The target is a DUF3135 domain-containing protein from Pseudomonas.

Target sequence: MTEVISSERAIWDAFNEDHRFEGLRSIRKLHTDPMNELRRDFKGFREGKNELTPNTVPVLRFKLLRMLQLQHAVTSACDVISTDFEPVRARILKDFDTQFEAAYMAQVNTWLELIESGSPSA

Starting binder sequence: SSPQEALENIYERIQEVKRNLFSMSEEDLDEIKEELLEELEKIDISEEKKRSVASFIRNVFFLLKEALKDFLEIDKDIREISGQ

The predicted pose of the binder on its target:
């Protein structure tokens, strides 16, 4: 009798079965470690162990930017790995990288503005 | 439209999702993924090609959902420490 496989397990199995995407596990690992650093930092802020000061805001800004850059690299790796869309990808890639980067950087700037406007140090 | 144009439309739709990711929910992503898989089935291409493109769609949307979850977690944390 066949067991029903959970949706997470089925997605992971499909991801692993397509050898084109084998390298994405390594790339995702690079994203996972920076995300865990951010989780620890935010836990520290919530618990009062970390403070938002002129000395700590730039470190947080760097970690946010790094995390988004790595996430962009991970999601873009699928595009590079797949040959199904090669003609379209080659045509669009130049324009998309500019637009995609602008949208993600706009979000980073929004986060930085929230941090700076909410800081008690001013 | 030609099979090539239909494949191009799928790819362009995915890029639009990426540009608007932070305005979406996980439900939005699931819905769009299923729509693209349905459109793929209508394209006059081989079953082998359909399986390849379907695998790409599923893998891209898996990564987009992971990105959205991380984004939402960070956004919540930033708003909490900023008093918003």
């Amino acid at each position: 009798m066949t067991e029903v496989i959970s949706s997470e397990r089925a997605i992971w199995d499909a991801f692993n079965e397509d050898h084109r995407f084998e390298g994405l596990r390594s790339i995702r690992k690079l994203h996972t470690d920076p995300m865990n650093e951010l989780r620890r930092d935010f836990k520290g802020f919530r618990e009062g162990k970390n403070e938002l000061t002129p000395n700590t805001v730039p470190v947080l800004r760097f970690k946010l930017l790094r995390m988004l850059q790595l996430q962009h690299a991970v999601t873009s790796a699928c595009d590079v790995i797949s040959t199904d869309f090669e003609p379209v990808r080659a045509r669009i890639l130049k324009d998309f990288d500019t637009q995609f980067e602008a949208a993600y950087m706009a979000q980073v700037n929004t986060w930085l503005e929230l941090i700076e406007s909410g800081s008690p140090s001013a | 439209s030609s099979p090539q144009e239909a494949l191009e439309n799928i790819y362009e739709r995915i890029q639009e999702v990426k540009r608007n990711l932070f305005s979406m929910s996980e439900e939005d992503l699931d819905e769009i993924k299923e729509e693209l898989l349905e459109e793929l089935e209508k394209i006059d291409i081989s079953e082998e090609k359909k399986r390849s493109v379907a695998s790409f769609i599923r893998n891209v949307f898996f990564l987009l959902k992971e990105a959205l979850k991380d984004f939402l977690e960070i956004d919540k944390d930033i708003r909490e420490i900023s008093g918003q």

All structures and binding changes described here are computed predictions, not laboratory observations.

Q: The first trial puts isoleucine in place of Glu8, which in binder helix 1 touches target Val88 and forms a salt bridge with Arg91. Does it bind better or worse than the parent, meaning the best design so far?

A: Neither; predicted binding is about equal, so the parent stays. Ile8 keeps the Val88 contact without the salt bridge, suggesting that this charge pair is dispensable.

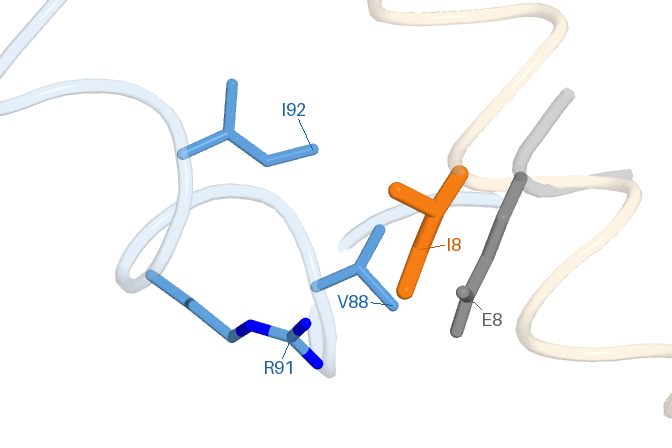
Isoleucine (orange) in place of binder Glu8 (gray), with target Val88, Arg91 and Ile92 in blue. In every panel, a dashed line is a polar contact in that particular model; only those that persist from model to model count as bonds in the text.

Q: Ile81, in binder helix 3, rests against target Phe42 and Phe45. With phenylalanine in its place, is binding tightened or loosened?

A: Loosened, by the look of the prediction. Phe81 leaves both aromatic partners and only grazes target Leu52 and Ile115. The ring probably cannot fit where the branched side chain sits.

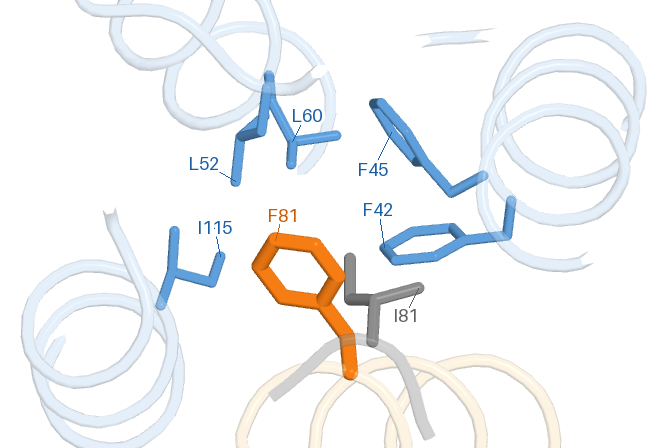
Phenylalanine in place of binder Ile81, with target Phe42, Phe45, Leu52 and Ile115.

Q: Ser55, in binder helix 3, just brushes target Arg20. Would I regret ordering glycine in its place?

A: Not really; predicted binding is about unchanged, and the parent stays. Gly55 has no lasting contact with the target, but the serine seems to offer little to lose in this parent.

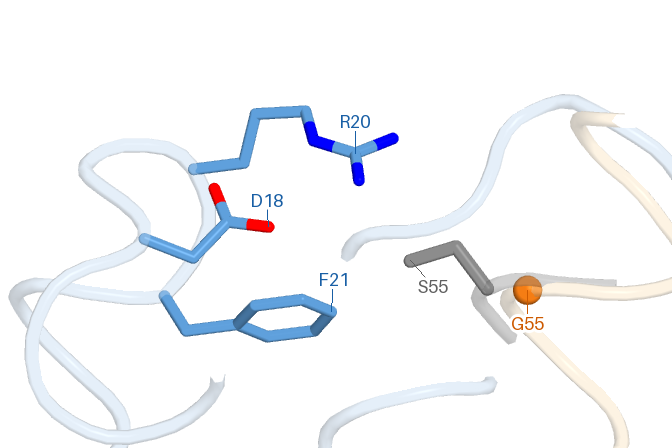
Glycine in place of binder Ser55, with target Asp18, Arg20 and Phe21.

Q: Binder helix 3 takes tyrosine in place of Phe56 and phenylalanine in place of Ala67. Phe56 lies against target Cys78, Asp79, Ser82 and Phe85, while Ala67 touches target Gln71 and shares a backbone hydrogen bond with it. Could you say whether the binder now attaches better?

A: Yes, it is predicted to attach better, and this becomes the parent. Tyr56 keeps its neighbours and adds a hydrogen bond to Asp79, which also trades a bond with binder Tyr11 for one with binder Gln15. Phe67 spreads across target His31, Gln71, Val74 and Thr75. Either the polar bond or the broader packing could help; this trial cannot separate them.

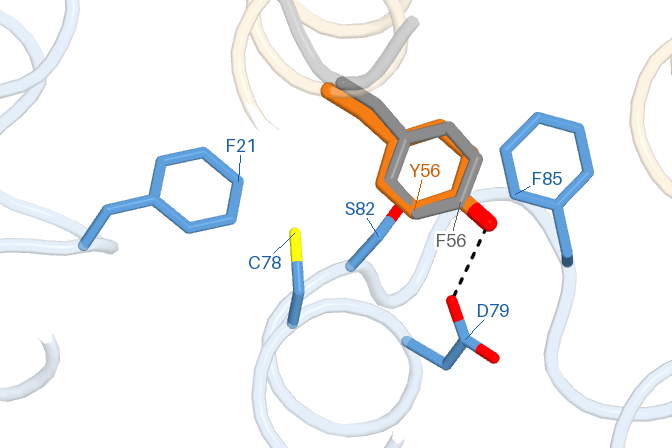
Tyrosine in place of binder Phe56, with target Cys78, Asp79, Ser82 and Phe85.

Q: In binder helix 3, Leu63 touches target Val74, and Ile74 sits among target Met35, Phe42, Met67 and Trp111. How would you describe the impact of methionine in place of Leu63 and lysine in place of Ile74?

A: Strongly negative, the prediction says, and the binder cannot be placed reliably on the target. Burying a charge in a hydrophobic pocket is a plausible cause, though the methionine may share the blame.

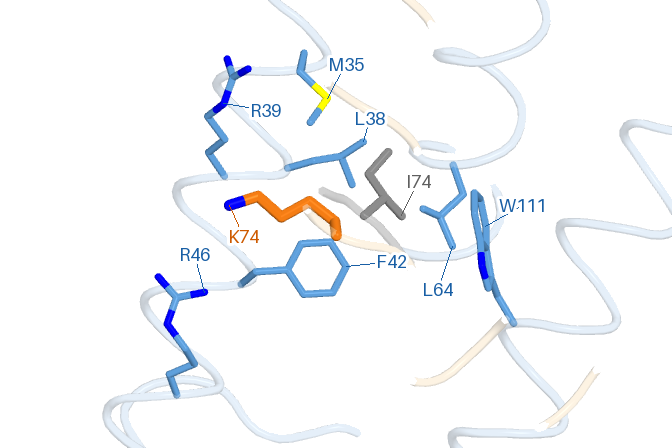
Lysine in place of binder Ile74, laid onto the parent's pose, with target Met35, Phe42 and Trp111.

Q: Binder Tyr56 contacts target Cys78, Ser82 and Phe85 and hydrogen-bonds to Asp79. Does phenylalanine back in its place leave binding better or worse than the parent's?

A: Worse, as modelled. The ring still meets the first three and also reaches target Phe21, but Asp79 loses its bonds to both this position and binder Gln15. The tyrosine hydroxyl therefore appears to matter, and it stays.

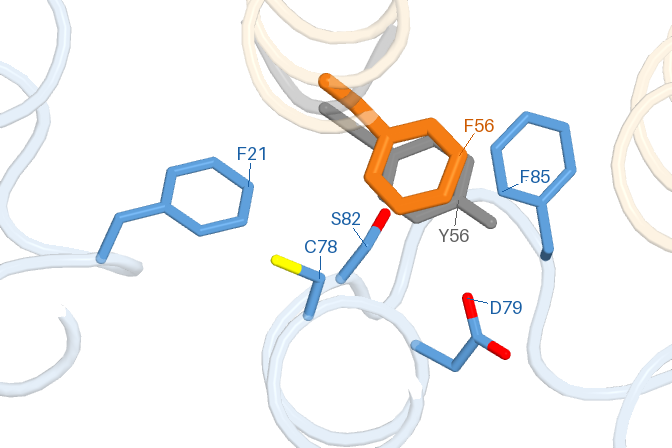
Phenylalanine in place of binder Tyr56, with target Phe21, Cys78, Asp79 and Phe85.

Q: Tyr11, in binder helix 1, lies against target Asp79, Phe85, Val88, Arg89 and Ile92. With phenylalanine in its place, is binding tightened or loosened?

A: Tightened, according to the prediction, and Phe11 is carried forward. The ring exchanges Val88 for target Leu93, which binder Gln15 now touches too. The parent's Tyr11 has no hydrogen bond to Asp79, so shedding its hydroxyl probably costs little and lets the ring settle against nonpolar neighbours.

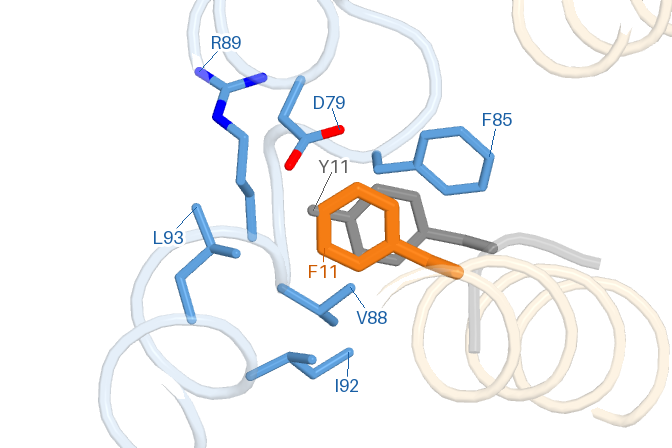
Phenylalanine in place of binder Tyr11, with target Asp79, Phe85, Ile92 and Leu93.

Q: Binder Phe11 now meets target Asp79, Phe85, Arg89, Ile92 and Leu93, and binder Glu12 also touches Ile92. Would I regret ordering tryptophan in place of Phe11 and aspartate in place of Glu12?

A: Probably; predicted binding gets worse. Trp11 lies against target Val88, Arg91 and Ile92, while Asp12 forms a salt bridge with Arg91. The larger ring may be too bulky for the old site, though neither replacement is tested alone.

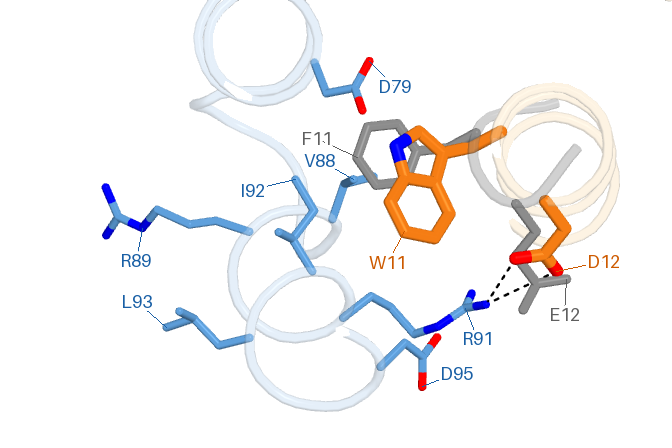
Tryptophan and aspartate in place of binder Phe11 and Glu12, with target Val88, Arg91 and Ile92.

Q: Glu73, in binder helix 3, touches target Met35 and pairs with the charge of target Arg39. Could you say whether the binder attaches better with tyrosine in its place?

A: No, it is expected to attach far less well, and no trustworthy bound arrangement emerges. A bulky, neutral tyrosine cannot make the salt bridge, which may explain the loss.

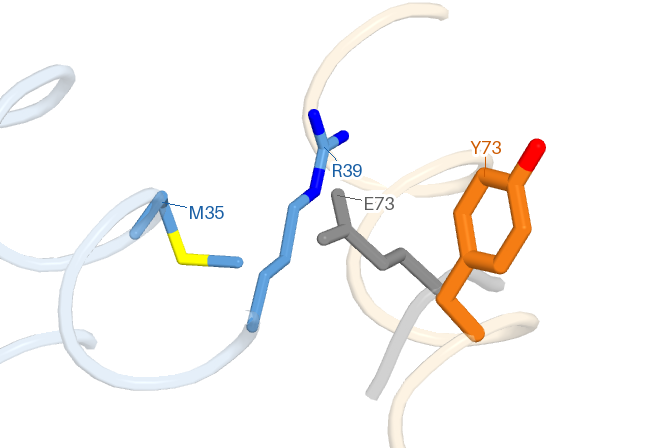
Tyrosine in place of binder Glu73, with target Met35 and Arg39.

Q: In binder helix 3, Arg58 only grazes target Ile11, and Phe62 has no consistent partner. What is the impact of phenylalanine in place of Arg58 and methionine in place of Phe62?

A: Negative, as computed. Phe58 settles against Ile11 and Met62 against target Trp12, but in helix 1, binder Gln15 loses target Leu93, and binder Lys18 and Arg19 lose target Phe100. Gains on one helix may come at the other's expense.

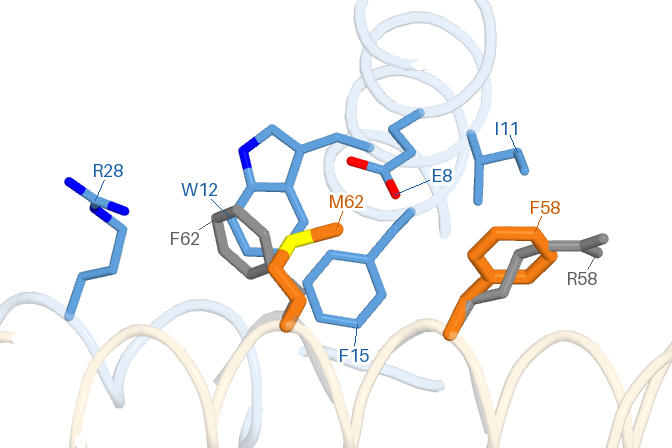
Phenylalanine and methionine in place of binder Arg58 and Phe62, with target Ile11 and Trp12.

Q: Binder helix 1 takes arginine in place of Gln15 and serine in place of Phe22. Gln15 hydrogen-bonds to target Asp79 and touches Leu93 and Phe96, while Phe22 rests on target Leu68, Tyr104 and Gln107. Is binding better or worse than the parent's?

A: Far worse, by prediction. Arg15 turns to a salt bridge with target Asp95, Ser22 hardly reaches Gln107, and binder Phe11 loses much of its packing. Losing the Asp79 bond and the aromatic ring could both contribute.

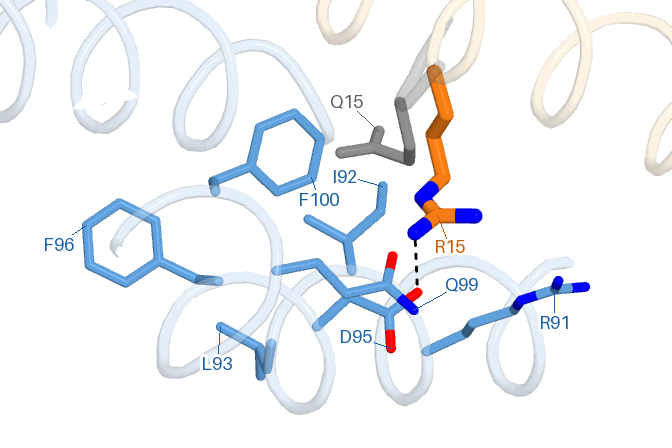
Arginine in place of binder Gln15, with target Leu93, Asp95 and Phe96.

Q: In binder helix 3, Ile74 nestles among target Met35, Phe42, Met67 and Trp111, and Ser82 touches target Ile115. With leucine in place of Ile74 and glutamine in place of binder Ser82, is binding tightened or loosened?

A: Greatly loosened in the prediction, which leaves the binder's position uncertain. Leucine is still hydrophobic, so the pocket may be particular about shape, but the longer glutamine could equally be responsible.

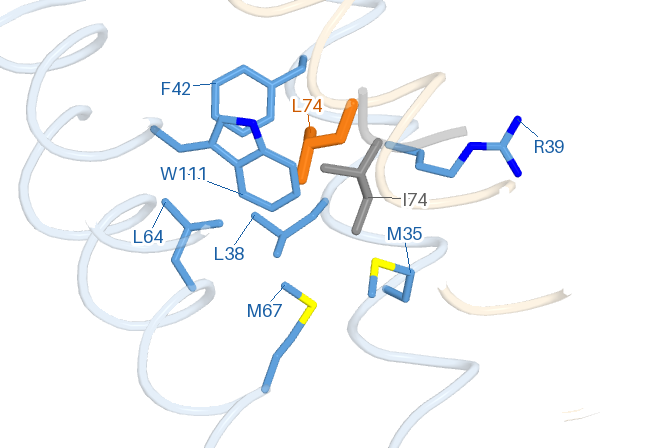
Leucine in place of binder Ile74, with target Met35, Phe42, Met67 and Trp111.

Q: With Phe11 now in the parent, binder Tyr56 touches target Phe21, Cys78, Ser82 and Phe85 and still bonds to Asp79. Would I regret ordering phenylalanine in place of Tyr56 in this setting?

A: Probably; modelled binding gets worse again. Phe56 lacks the Asp79 bond and also loses Phe85. The same outcome in two parents strengthens the case for the hydroxyl.

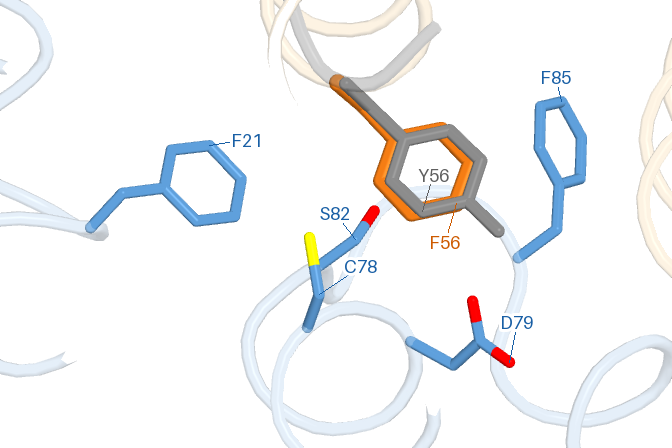
Phenylalanine in place of binder Tyr56, with target Phe21, Asp79, Ser82 and Phe85.

Q: Ser52, in binder helix 3, hydrogen-bonds to target Arg20 and Asp84. Could you say whether the binder attaches better with glutamine in its place?

A: No, it is predicted to attach less well. Gln52 loses those bonds and merely skims Asp84, while binder Phe11, Glu12 and Gln15 give up some packing. The spacing here seems to suit a short polar side chain.

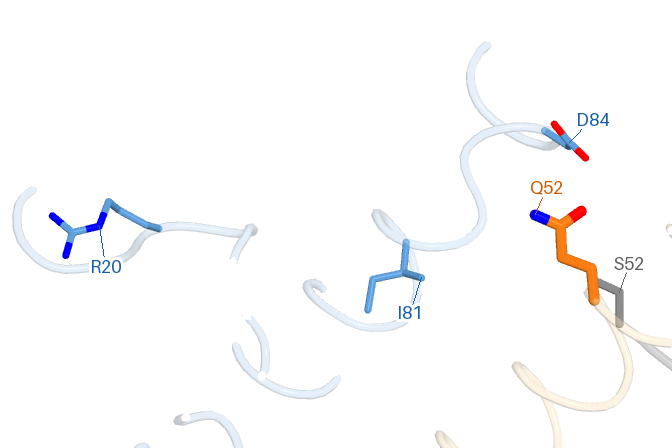
Glutamine in place of binder Ser52, with target Arg20, Ile81 and Asp84.

Q: In the current parent, binder Ser55 hydrogen-bonds to Asp18 in a target loop. How would you describe the impact of leucine in its place?

A: Negative, going by the prediction. Leu55 finds no stable partner, and binder Phe11 loses target Asp79, Arg89 and Leu93. Since glycine is tolerated in an earlier parent, hydrophobic bulk beside this polar loop may matter more than the missing bond.

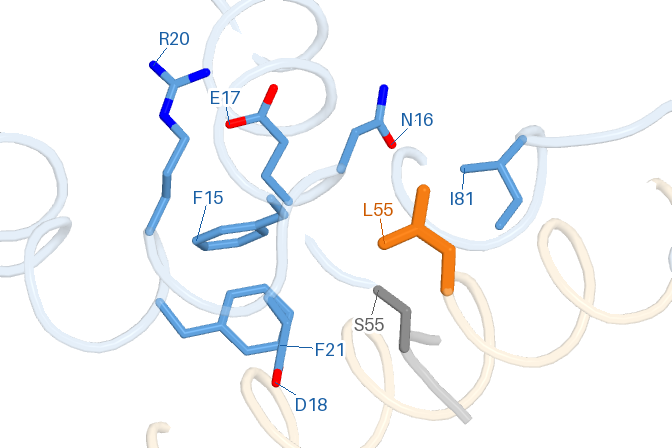
Leucine in place of binder Ser55, with target Asp18, Arg20 and Phe21.

Q: Binder Gln15 bonds to target Asp79 while lying against Leu93 and Phe96. Does lysine in its place leave binding better or worse?

A: Far worse, as computed, with no dependable placement of the binder. Lysine might seem a natural partner for aspartate, but binder Lys18 is already close by. A neutral amide probably suits this partly hydrophobic spot better than another positive charge.

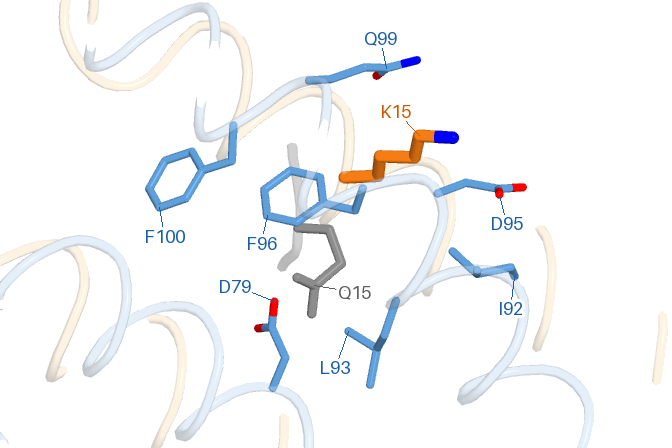
Lysine in place of binder Gln15, with target Asp79, Leu93 and Phe96.

Q: Binder Phe11 contacts target Asp79, Phe85, Arg89, Ile92 and Leu93, and binder Phe67 covers target His31, Gln71, Val74 and Thr75. With tyrosine in place of Phe11 and proline in place of Phe67, is binding tightened or loosened?

A: Much loosened, by the look of the prediction, and the binder shifts on the target. Tyr11 touches Phe85, Val88 and Ile92, while Pro67 keeps only Gln71, without the backbone hydrogen bond. Proline probably distorts helix 3, adding to the disadvantage already seen for Tyr11.

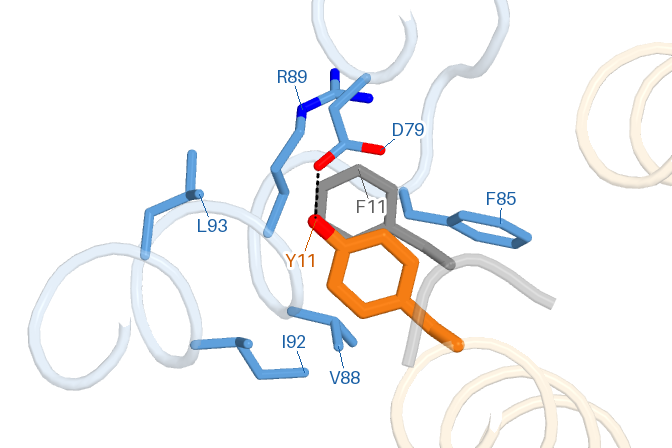
Tyrosine in place of binder Phe11, with target Phe85, Val88, Ile92 and Leu93.

Q: Val60, in binder helix 3, scarcely reaches target Cys78. Is methionine in its place something I'd regret ordering?

A: No, it improves predicted binding and joins the parent. Met60 lies against target Thr75 and Cys78, and binder Leu63 gains contact with both. The longer, flexible side chain likely fills space that valine leaves open.

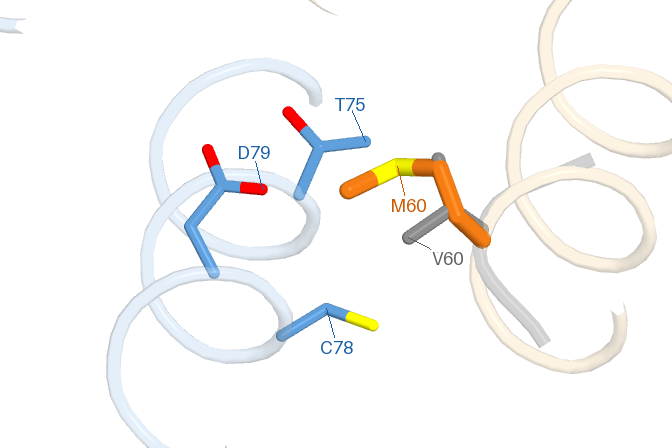
Methionine in place of binder Val60, with target Thr75, Cys78 and Asp79.

Q: Glu16, in binder helix 1, touches target Phe96. Asp77, in binder helix 3, touches target Phe42 and forms a salt bridge with Arg46. Could you say whether the binder attaches better with tyrosine in place of Glu16 and serine in place of Asp77?

A: No, it is expected to attach far less well. Tyr16 finds no lasting partner, and Ser77 keeps Phe42 but loses the salt bridge. The binder shifts, and its Leu7 and Glu8 lose their contacts. The missing charge pair may contribute, but the two replacements cannot be separated.

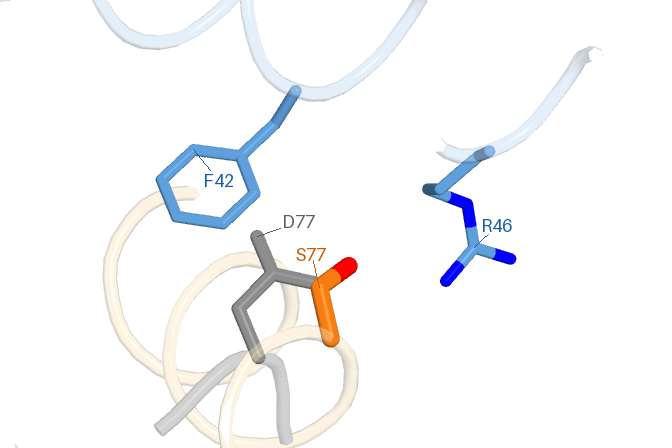
Serine in place of binder Asp77, with the parent laid onto the new pose beside target Phe42 and Arg46.

The best design overall carries Phe11, Tyr56, Met60 and Phe67. It is predicted to bind far better than the starting binder, with a confidently modelled interface.

Final binder sequence: SSPQEALENIFERIQEVKRNLFSMSEEDLDEIKEELLEELEKIDISEEKKRSVASYIRNMFFLLKEFLKDFLEIDKDIREISGQ

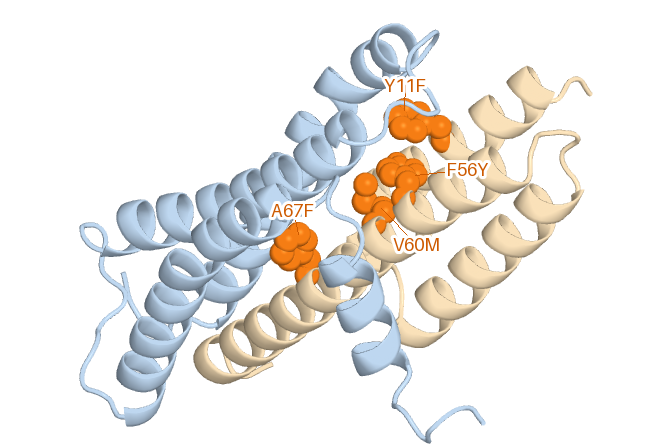
The final complex, with the target pale blue, the binder pale orange and the side chains that differ from the start as orange spheres.

The predictions favor a binder that packs closely around target Asp79 while giving it neutral hydrogen-bond partners, namely binder Tyr56 and Gln15. Nearby, binder position 11 does best with a plain phenylalanine ring, and position 60 with a methionine that reaches target Thr75 and Cys78. Beside the target's loops, the binder's position 52 suits a short, polar serine, and position 55 a small residue.

Farther along helix 3, the predictions favor an acidic Glu73 facing target Arg39 and a branched Ile81 against target Phe42 and Phe45. The binder's aromatic Phe22 and Phe67, hydrophobic Ile74 and acidic Asp77 also look worth keeping, though that evidence comes from paired replacements.

The changes to avoid in the binder are a positive charge at position 15, loss of the hydroxyl at 56, and bulkier residues at 52, 55, 73 or 81. Less certainly, the predictions also argue against tryptophan at 11, proline at 67 and a buried charge at 74.